A compact surface of short helices and loops poses a mixed problem of recognition: a partner must accommodate charged side chains, nonpolar ones and exposed backbone, all close together. The target here is an RNA polymerase alpha subunit C-terminal domain-containing protein from Hyphomicrobiales, and the binder is an antibody Fv. All structures and outcomes below come from prediction rather than experiment.

Target sequence: MPQVSQKRTKTGGGDTEDPLLTTCLPGWIARSLARSGIHRMSQLADMKNAELLKLAGIGPRSVEQIRSAIRKFKRNRTHVSAAQSKQ

Starting antibody: VH: QVQLVQSGAEVKKPGSSVKVSCKASGGIFSKYFYSWVRQAPGQGLEYLGWIVLLYGVEKYNEKFKGRVTITADKSTSTAYMELSSLRSEDTAVYYCARSAIYSSDSDDGLAYWGQGTMVTVSS VL: DVVMTQSPLSLPVTLGQPASISCRSSQSALDDDGNNYLYWFQQRPGQSPRRLIYKASNRASGVPDRFSGSGSGTDFTLKISRVEAEDVGVYYCMQEDDVSYTFGQGTKLEIK

Here is the predicted structure of the unmutated complex.
Amino acid sequence: MPQVSQKRTKTGGGDTEDPLLTTCLPGWIARSLARSGIHRMSQLADMKNAELLKLAGIGPRSVEQIRSAIRKFKRNRTHVSAAQSKQ
Amino acid sequence: QVQLVQSGAEVKKPGSSVKVSCKASGGIFSKYFYSWVRQAPGQGLEYLGWIVLLYGVEKYNEKFKGRVTITADKSTSTAYMELSSLRSEDTAVYYCARSAIYSSDSDDGLAYWGQGTMVTVSS
Amino acid sequence: DVVMTQSPLSLPVTLGQPASISCRSSQSALDDDGNNYLYWFQQRPGQSPRRLIYKASNRASGVPDRFSGSGSGTDFTLKISRVEAEDVGVYYCMQEDDVSYTFGQGTKLEIK
Repeated sequence: MPQVSQKRTKTGGGDTEDPLLTTCLPGWIARSLARSGIHRMSQLADMKNAELLKLAGIGPRSVEQIRSAIRKFKRNRTHVSAAQSKQ
Repeated sequence: QVQLVQSGAEVKKPGSSVKVSCKASGGIFSKYFYSWVRQAPGQGLEYLGWIVLLYGVEKYNEKFKGRVTITADKSTSTAYMELSSLRSEDTAVYYCARSAIYSSDSDDGLAYWGQGTMVTVSS
Repeated sequence: DVVMTQSPLSLPVTLGQPASISCRSSQSALDDDGNNYLYWFQQRPGQSPRRLIYKASNRASGVPDRFSGSGSGTDFTLKISRVEAEDVGVYYCMQEDDVSYTFGQGTKLEIK
């Protein structure tokens, strides 16, 4: 039983599946997150507001925008997963 | 009606610590930022830090790192600022101020201020 | 670091005349949401600061309509259309940059 490879989903839809923060957030927010080693949406997706607020350069307005980006990211992953299961 | 009532004036010696209180009324205490701002005699306003109890997070002006501790007590609706290793240049009036959490709120940006607490540091 | 520069630093005005205070920031206060996170405060002699204007142009509750704010990005102005005796004090602009607050150096308004 071969496992369905995630390579095509990851490679073929790399930016769609796990986009770089620079494509999803304002540049100044993405730069602040990069200083904490965070470069892709998957690294943010499960962080709580308290955890985000502890990051350098991240305040409440950044958290509002990060939350919005996380919601969009999770919606896109749900749609991609549903499309793949239909195939 | 929003009120921020601060503790009374303090006279301190260099090297000691001071803890100023700010008792808040009006609204749900834990749903606001409580900020501290100071003003040395004849000088302008200087930000020290803030706390938001809903998330259990505080942030500080880096100029004061290691010397300022901001806390709050939900049961008494009181925010606190403690400044340690006091120096004569820490002589100032210390204000607390309240901001709404959400950026869309008209009460964002230090909407309400306490009456101020004079702290004098002298030998 | 954000630097806020006010001009003038001293502003003598005749009662009933207009007054204008400029604030310039080294960093744009305009966020992606279209708001300018720039605020104006009044400090009357012996009193705590009082917020006059929030988000560049919105008058805070209870502030007389002779006060108005304008500007965007890095250049902002507070105007008093007709100065009254109770307007004596120091006026500060402030920028909120998500993690902290930066105040201008203040403008002292006096009656001639």

Numbering runs sequentially along each chain. Each design is made from, and compared with, the best so far, called the reference. Its changes carry forward only if it ranks higher.

Heavy-chain S103G + light-chain D31N scores level with the starting reference. The serine's hydrogen bonds to target E64 and its packing against target R61 disappear, as does the aspartate's salt bridge to R61. Both replacements only graze the target, which suggests that these interactions are dispensable.

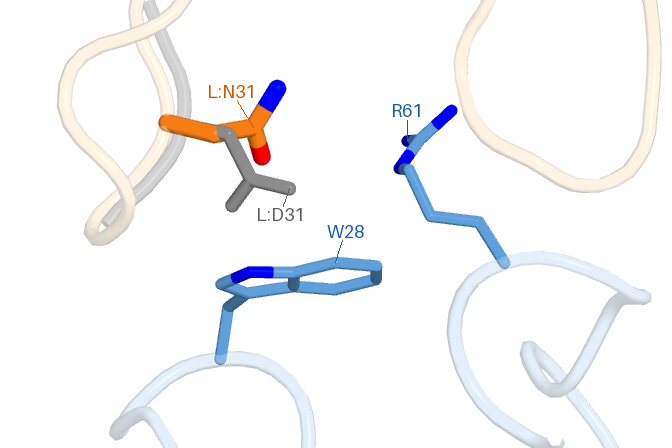
Light-chain D31N near target W28 and R61, with the old binder laid onto the new pose, the old side chain gray, the new one orange and target residues blue. Throughout, dashed lines are the polar contacts of just the one model drawn; the text counts only contacts that most of the models share.

Light-chain D97Y + V99Q ranks lower. In the reference, D97 only brushes target R61, while V99 rests against target G57 and I58. The variant cannot be placed reliably. A polar amide may suit the valine's contact poorly, but the tyrosine could also be responsible.

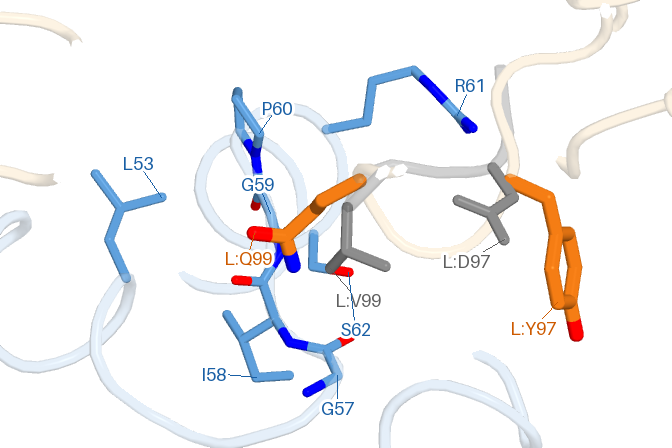
Light-chain D97Y + V99Q laid onto the reference pose, near target L53 and G57 through S62.

Light-chain E96W + D98L is inferior by the score. E96 forms a salt bridge with target R61, and D98 hydrogen-bonds to the backbone of target G59, R61 and S62 and to the S62 side chain. No dependable pose emerges. Hydrophobic replacements probably leave these polar groups unsatisfied, though the two effects cannot be separated.

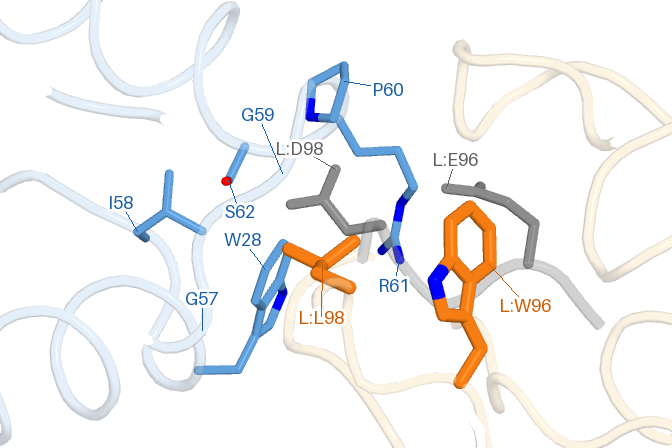
Light-chain E96W + D98L beside target W28 and G57 through S62.

Heavy-chain V57E scores below the reference. Valine nestles against target A50, L53 and K54, whereas the glutamate variant's placement is uncertain. Despite the nearby lysine, this patch seems to prefer a nonpolar partner to a charge that must shed water.

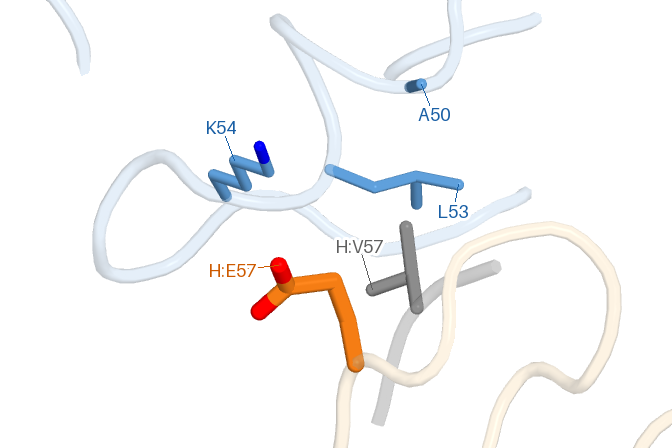
Heavy-chain V57E beside target A50, L53 and K54.

Heavy-chain F33Y leaves the ranking essentially unchanged. Either ring lies against target P60, and the added hydroxyl finds no evident partner.

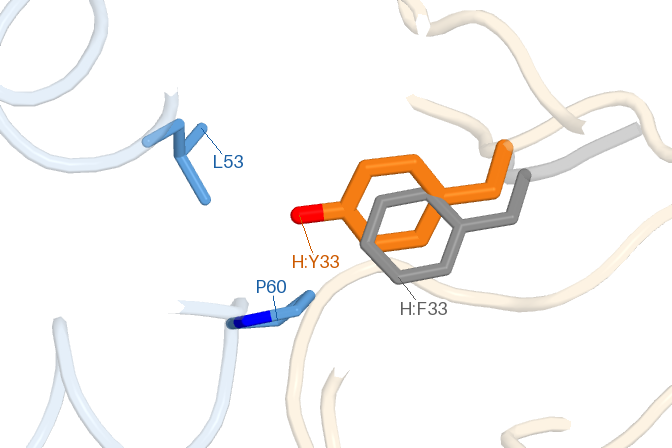
Heavy-chain F33Y with target L53 and P60.

With heavy-chain Y55K, the design ranks lower. Tyrosine covers target N49, A50 and L53 on a helix, and the lysine variant yields no trustworthy arrangement. A flexible, charged chain is plausibly a poor substitute for that broad ring.

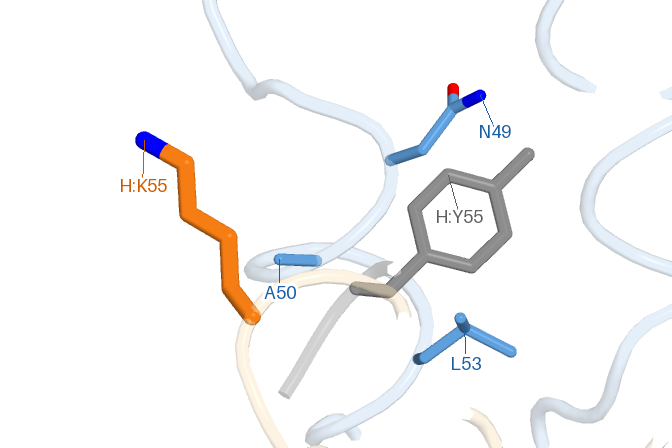
Heavy-chain Y55K beside target N49, A50 and L53.

Heavy-chain K59Y + light-chain D98Y scores below the reference. Both original residues recognize target backbone: K59 at L53, L55 and I58, and D98 at G59, R61 and S62. Lysine suits carbonyl oxygens as aspartate suits amide NH groups. Tyrosine probably reproduces neither pattern, but the variant's pose is unresolved and neither change is tested alone.

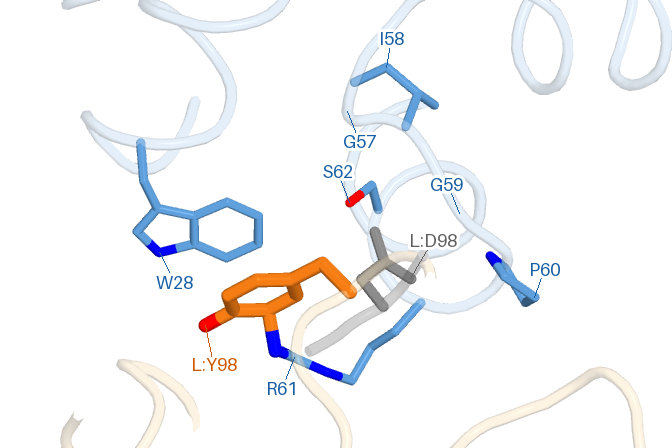
Light-chain D98Y near target W28 and G57 through S62.

Heavy-chain G56N scores about the same as the reference. Glycine makes no lasting target contact, and asparagine merely skims target K54, apparently too lightly to matter.

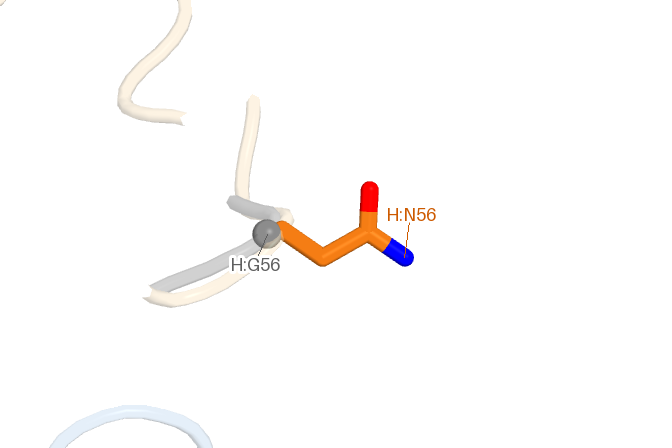
Heavy-chain G56N, with no target residue close enough to draw.

Heavy-chain W50I + light-chain D98Y is inferior by the score. W50 only lightly touches target P60, while D98 holds the backbone around it. The variant has no reliable pose. Losing the aspartate's hydrogen bonds is the likelier cause, although this pair cannot establish that.

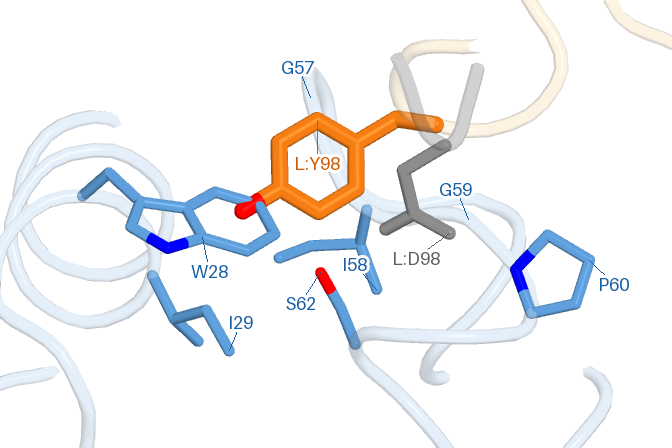
Light-chain D98Y laid onto the reference pose, near target W28, I29, G57 through P60 and S62.

Light-chain D31Y ranks higher and becomes the reference. The salt bridge to target R61 gives way to packing against both W28 and R61 of the target. That arginine gains a salt bridge from heavy-chain D108 and a hydrogen bond from the backbone of heavy-chain I101. An aromatic ring suits the flat faces of tryptophan and arginine, so the gain may come from covering them while other groups satisfy the charge.

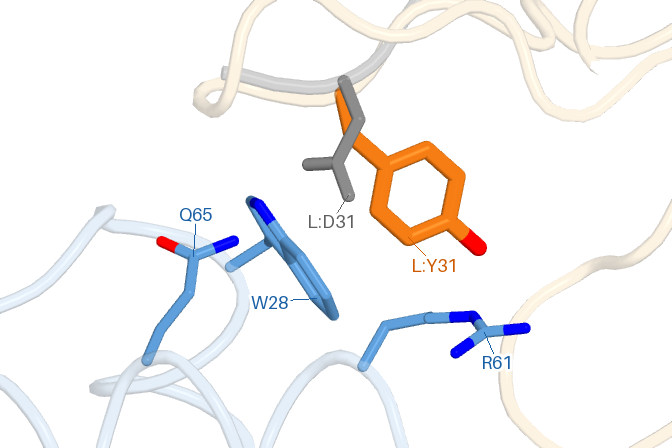
Light-chain D31Y with target W28, R61 and Q65.

Light-chain E96Q ranks alongside this new reference. Glutamine replaces the salt bridge to target R61 with hydrogen bonds and packing. Light-chain Y31 adds a hydrogen bond to the arginine, while the links from heavy-chain I101 and D108 vanish. Neutral partners appear to serve R61 about as well as charged ones.

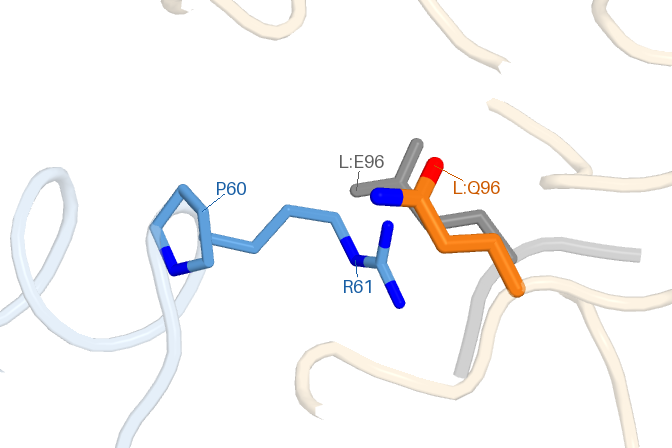
Light-chain E96Q beside target P60 and R61.

Heavy-chain Y55I + light-chain Y39D scores below the reference. Y55 now hydrogen-bonds to target N49 as well as covering N49, A50 and L53, whereas Y39 scarcely reaches target R61. The variant cannot be positioned with confidence. Loss of the ring on the helix is a reasonable explanation, but the new aspartate may contribute.

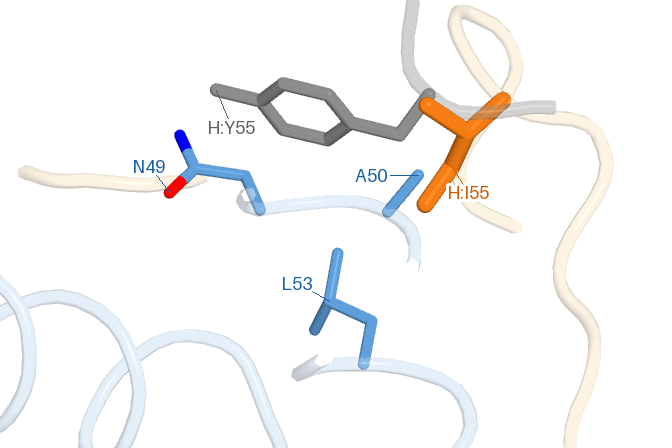
Heavy-chain Y55I beside target N49, A50 and L53.

Heavy-chain F33W makes no appreciable difference to the score. Tryptophan rests on target P60 as phenylalanine does, so a larger ring seems to add nothing.

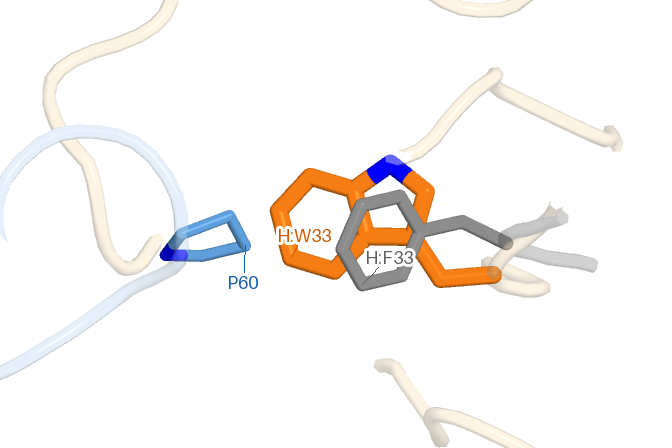
Heavy-chain F33W next to target P60.

Heavy-chain V52I + light-chain E96H is superior by the score, and both changes carry forward. Isoleucine just reaches target L53, where valine makes no steady contact. Histidine gives up the salt bridge to target R61 and hydrogen-bonds to it through its own backbone. The arginine also loses its contacts with heavy-chain I101, S103 and D108. These contacts do not explain the gain, and neither change can take sole credit.

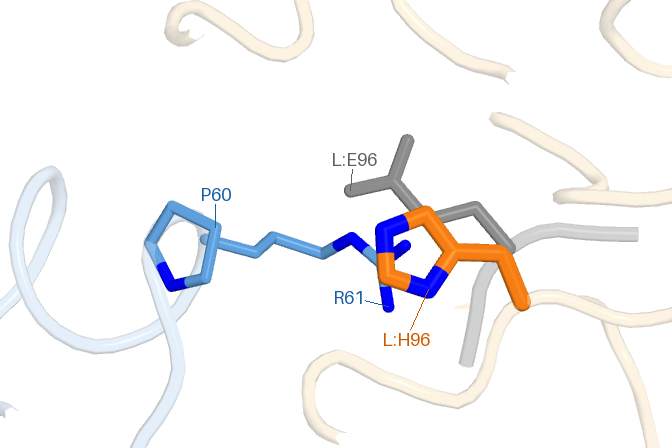
Light-chain E96H beside target P60 and R61.

With heavy-chain A111P, the score holds steady. Neither residue keeps contact with the target, and an added hydrogen bond from light-chain H96 to target R61 brings no evident benefit.

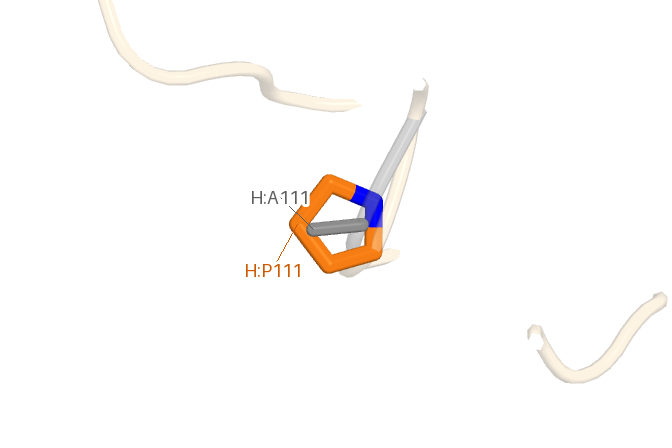
Heavy-chain A111P, with no target residue near enough to show.

Heavy-chain F33I scores above the reference and replaces it. Phenylalanine presses against target P60, while isoleucine hardly meets it, so direct contact does not account for the result. Since the aromatic residues tried here all rank alike, a smaller branched side chain may let the surrounding interface settle better.

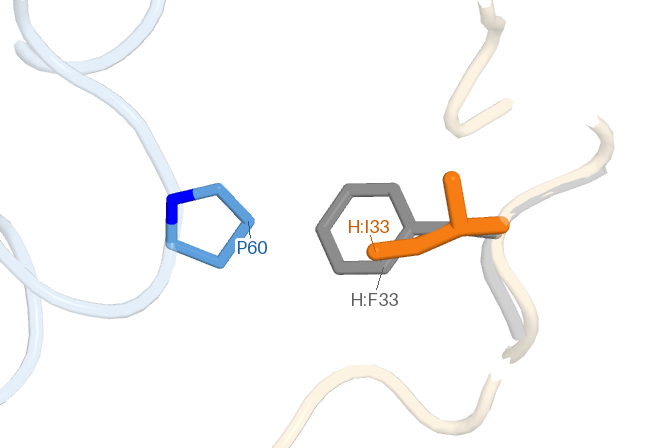
Heavy-chain F33I next to target P60.

Light-chain D98Q ranks far lower. Glutamine preserves the packing against target W28, G59 and R61 and the hydrogen bond to the S62 side chain, but loses the bonds to the backbone of G59, R61 and S62. Nearby, light-chain V99 loses target I58, and light-chain Y31 gains packing against R61. The large drop suggests that backbone recognition is what counts here: a short carboxylate suits the free NH groups at the start of a helix better than a longer, neutral amide does.

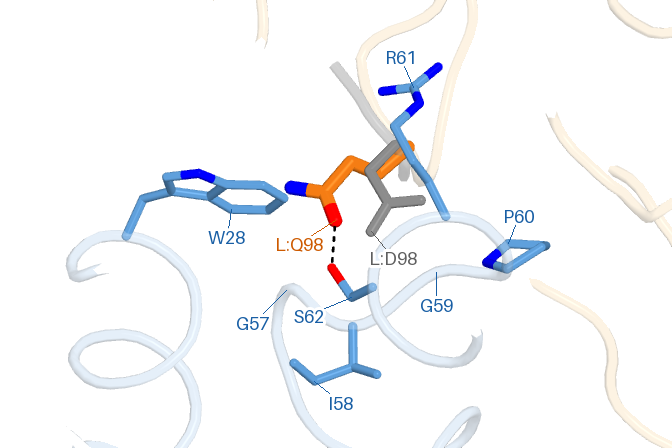
Light-chain D98Q near target W28 and G57 through S62.

Heavy-chain W50S scores on a par with the reference. Tryptophan by now lies against target P60, and serine has no steady contact. Heavy-chain I52 takes up packing against target L53 and P60, and light-chain D32 gains a hydrogen bond to target Q65, which may offset the loss.

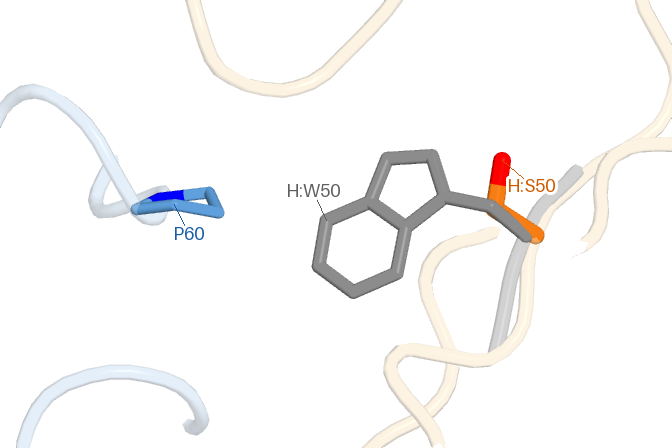
Heavy-chain W50S near target P60.

The best design overall carries heavy-chain F33I + V52I and light-chain D31Y + E96H. It ranks far higher than the start, and its interface is predicted with moderate confidence.

Final sequence: VH: QVQLVQSGAEVKKPGSSVKVSCKASGGIFSKYIYSWVRQAPGQGLEYLGWIILLYGVEKYNEKFKGRVTITADKSTSTAYMELSSLRSEDTAVYYCARSAIYSSDSDDGLAYWGQGTMVTVSS VL: DVVMTQSPLSLPVTLGQPASISCRSSQSALYDDGNNYLYWFQQRPGQSPRRLIYKASNRASGVPDRFSGSGSGTDFTLKISRVEAEDVGVYYCMQHDDVSYTFGQGTKLEIK

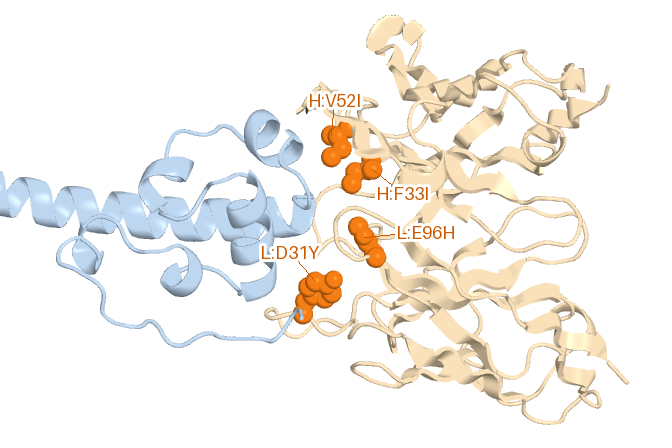
The whole final complex, with the target pale blue, the binder pale orange and side chains that differ from the start as orange spheres.

The predictions favor a binder that satisfies this target's exposed backbone and covers the surface around it. The clearest preference is for aspartate at light-chain 98, facing target G59, R61 and S62. Heavy-chain K59 bonds to the neighboring backbone and light-chain V99 lies against target G57 and I58, though the evidence for both comes from paired changes. The target patch around A50 and L53 favors tyrosine at heavy-chain 55 and a small nonpolar residue at heavy-chain 57, while target W28 favors tyrosine at light-chain 31.

Near target P60, isoleucine is preferred to an aromatic ring at heavy-chain 33. Target R61 appears not to need a salt bridge, and light-chain H96 paired with heavy-chain I52 ranks well without one. The changes to avoid are those that put charge on the patch around target L53 and, above all, those that replace light-chain D98, even with another polar residue.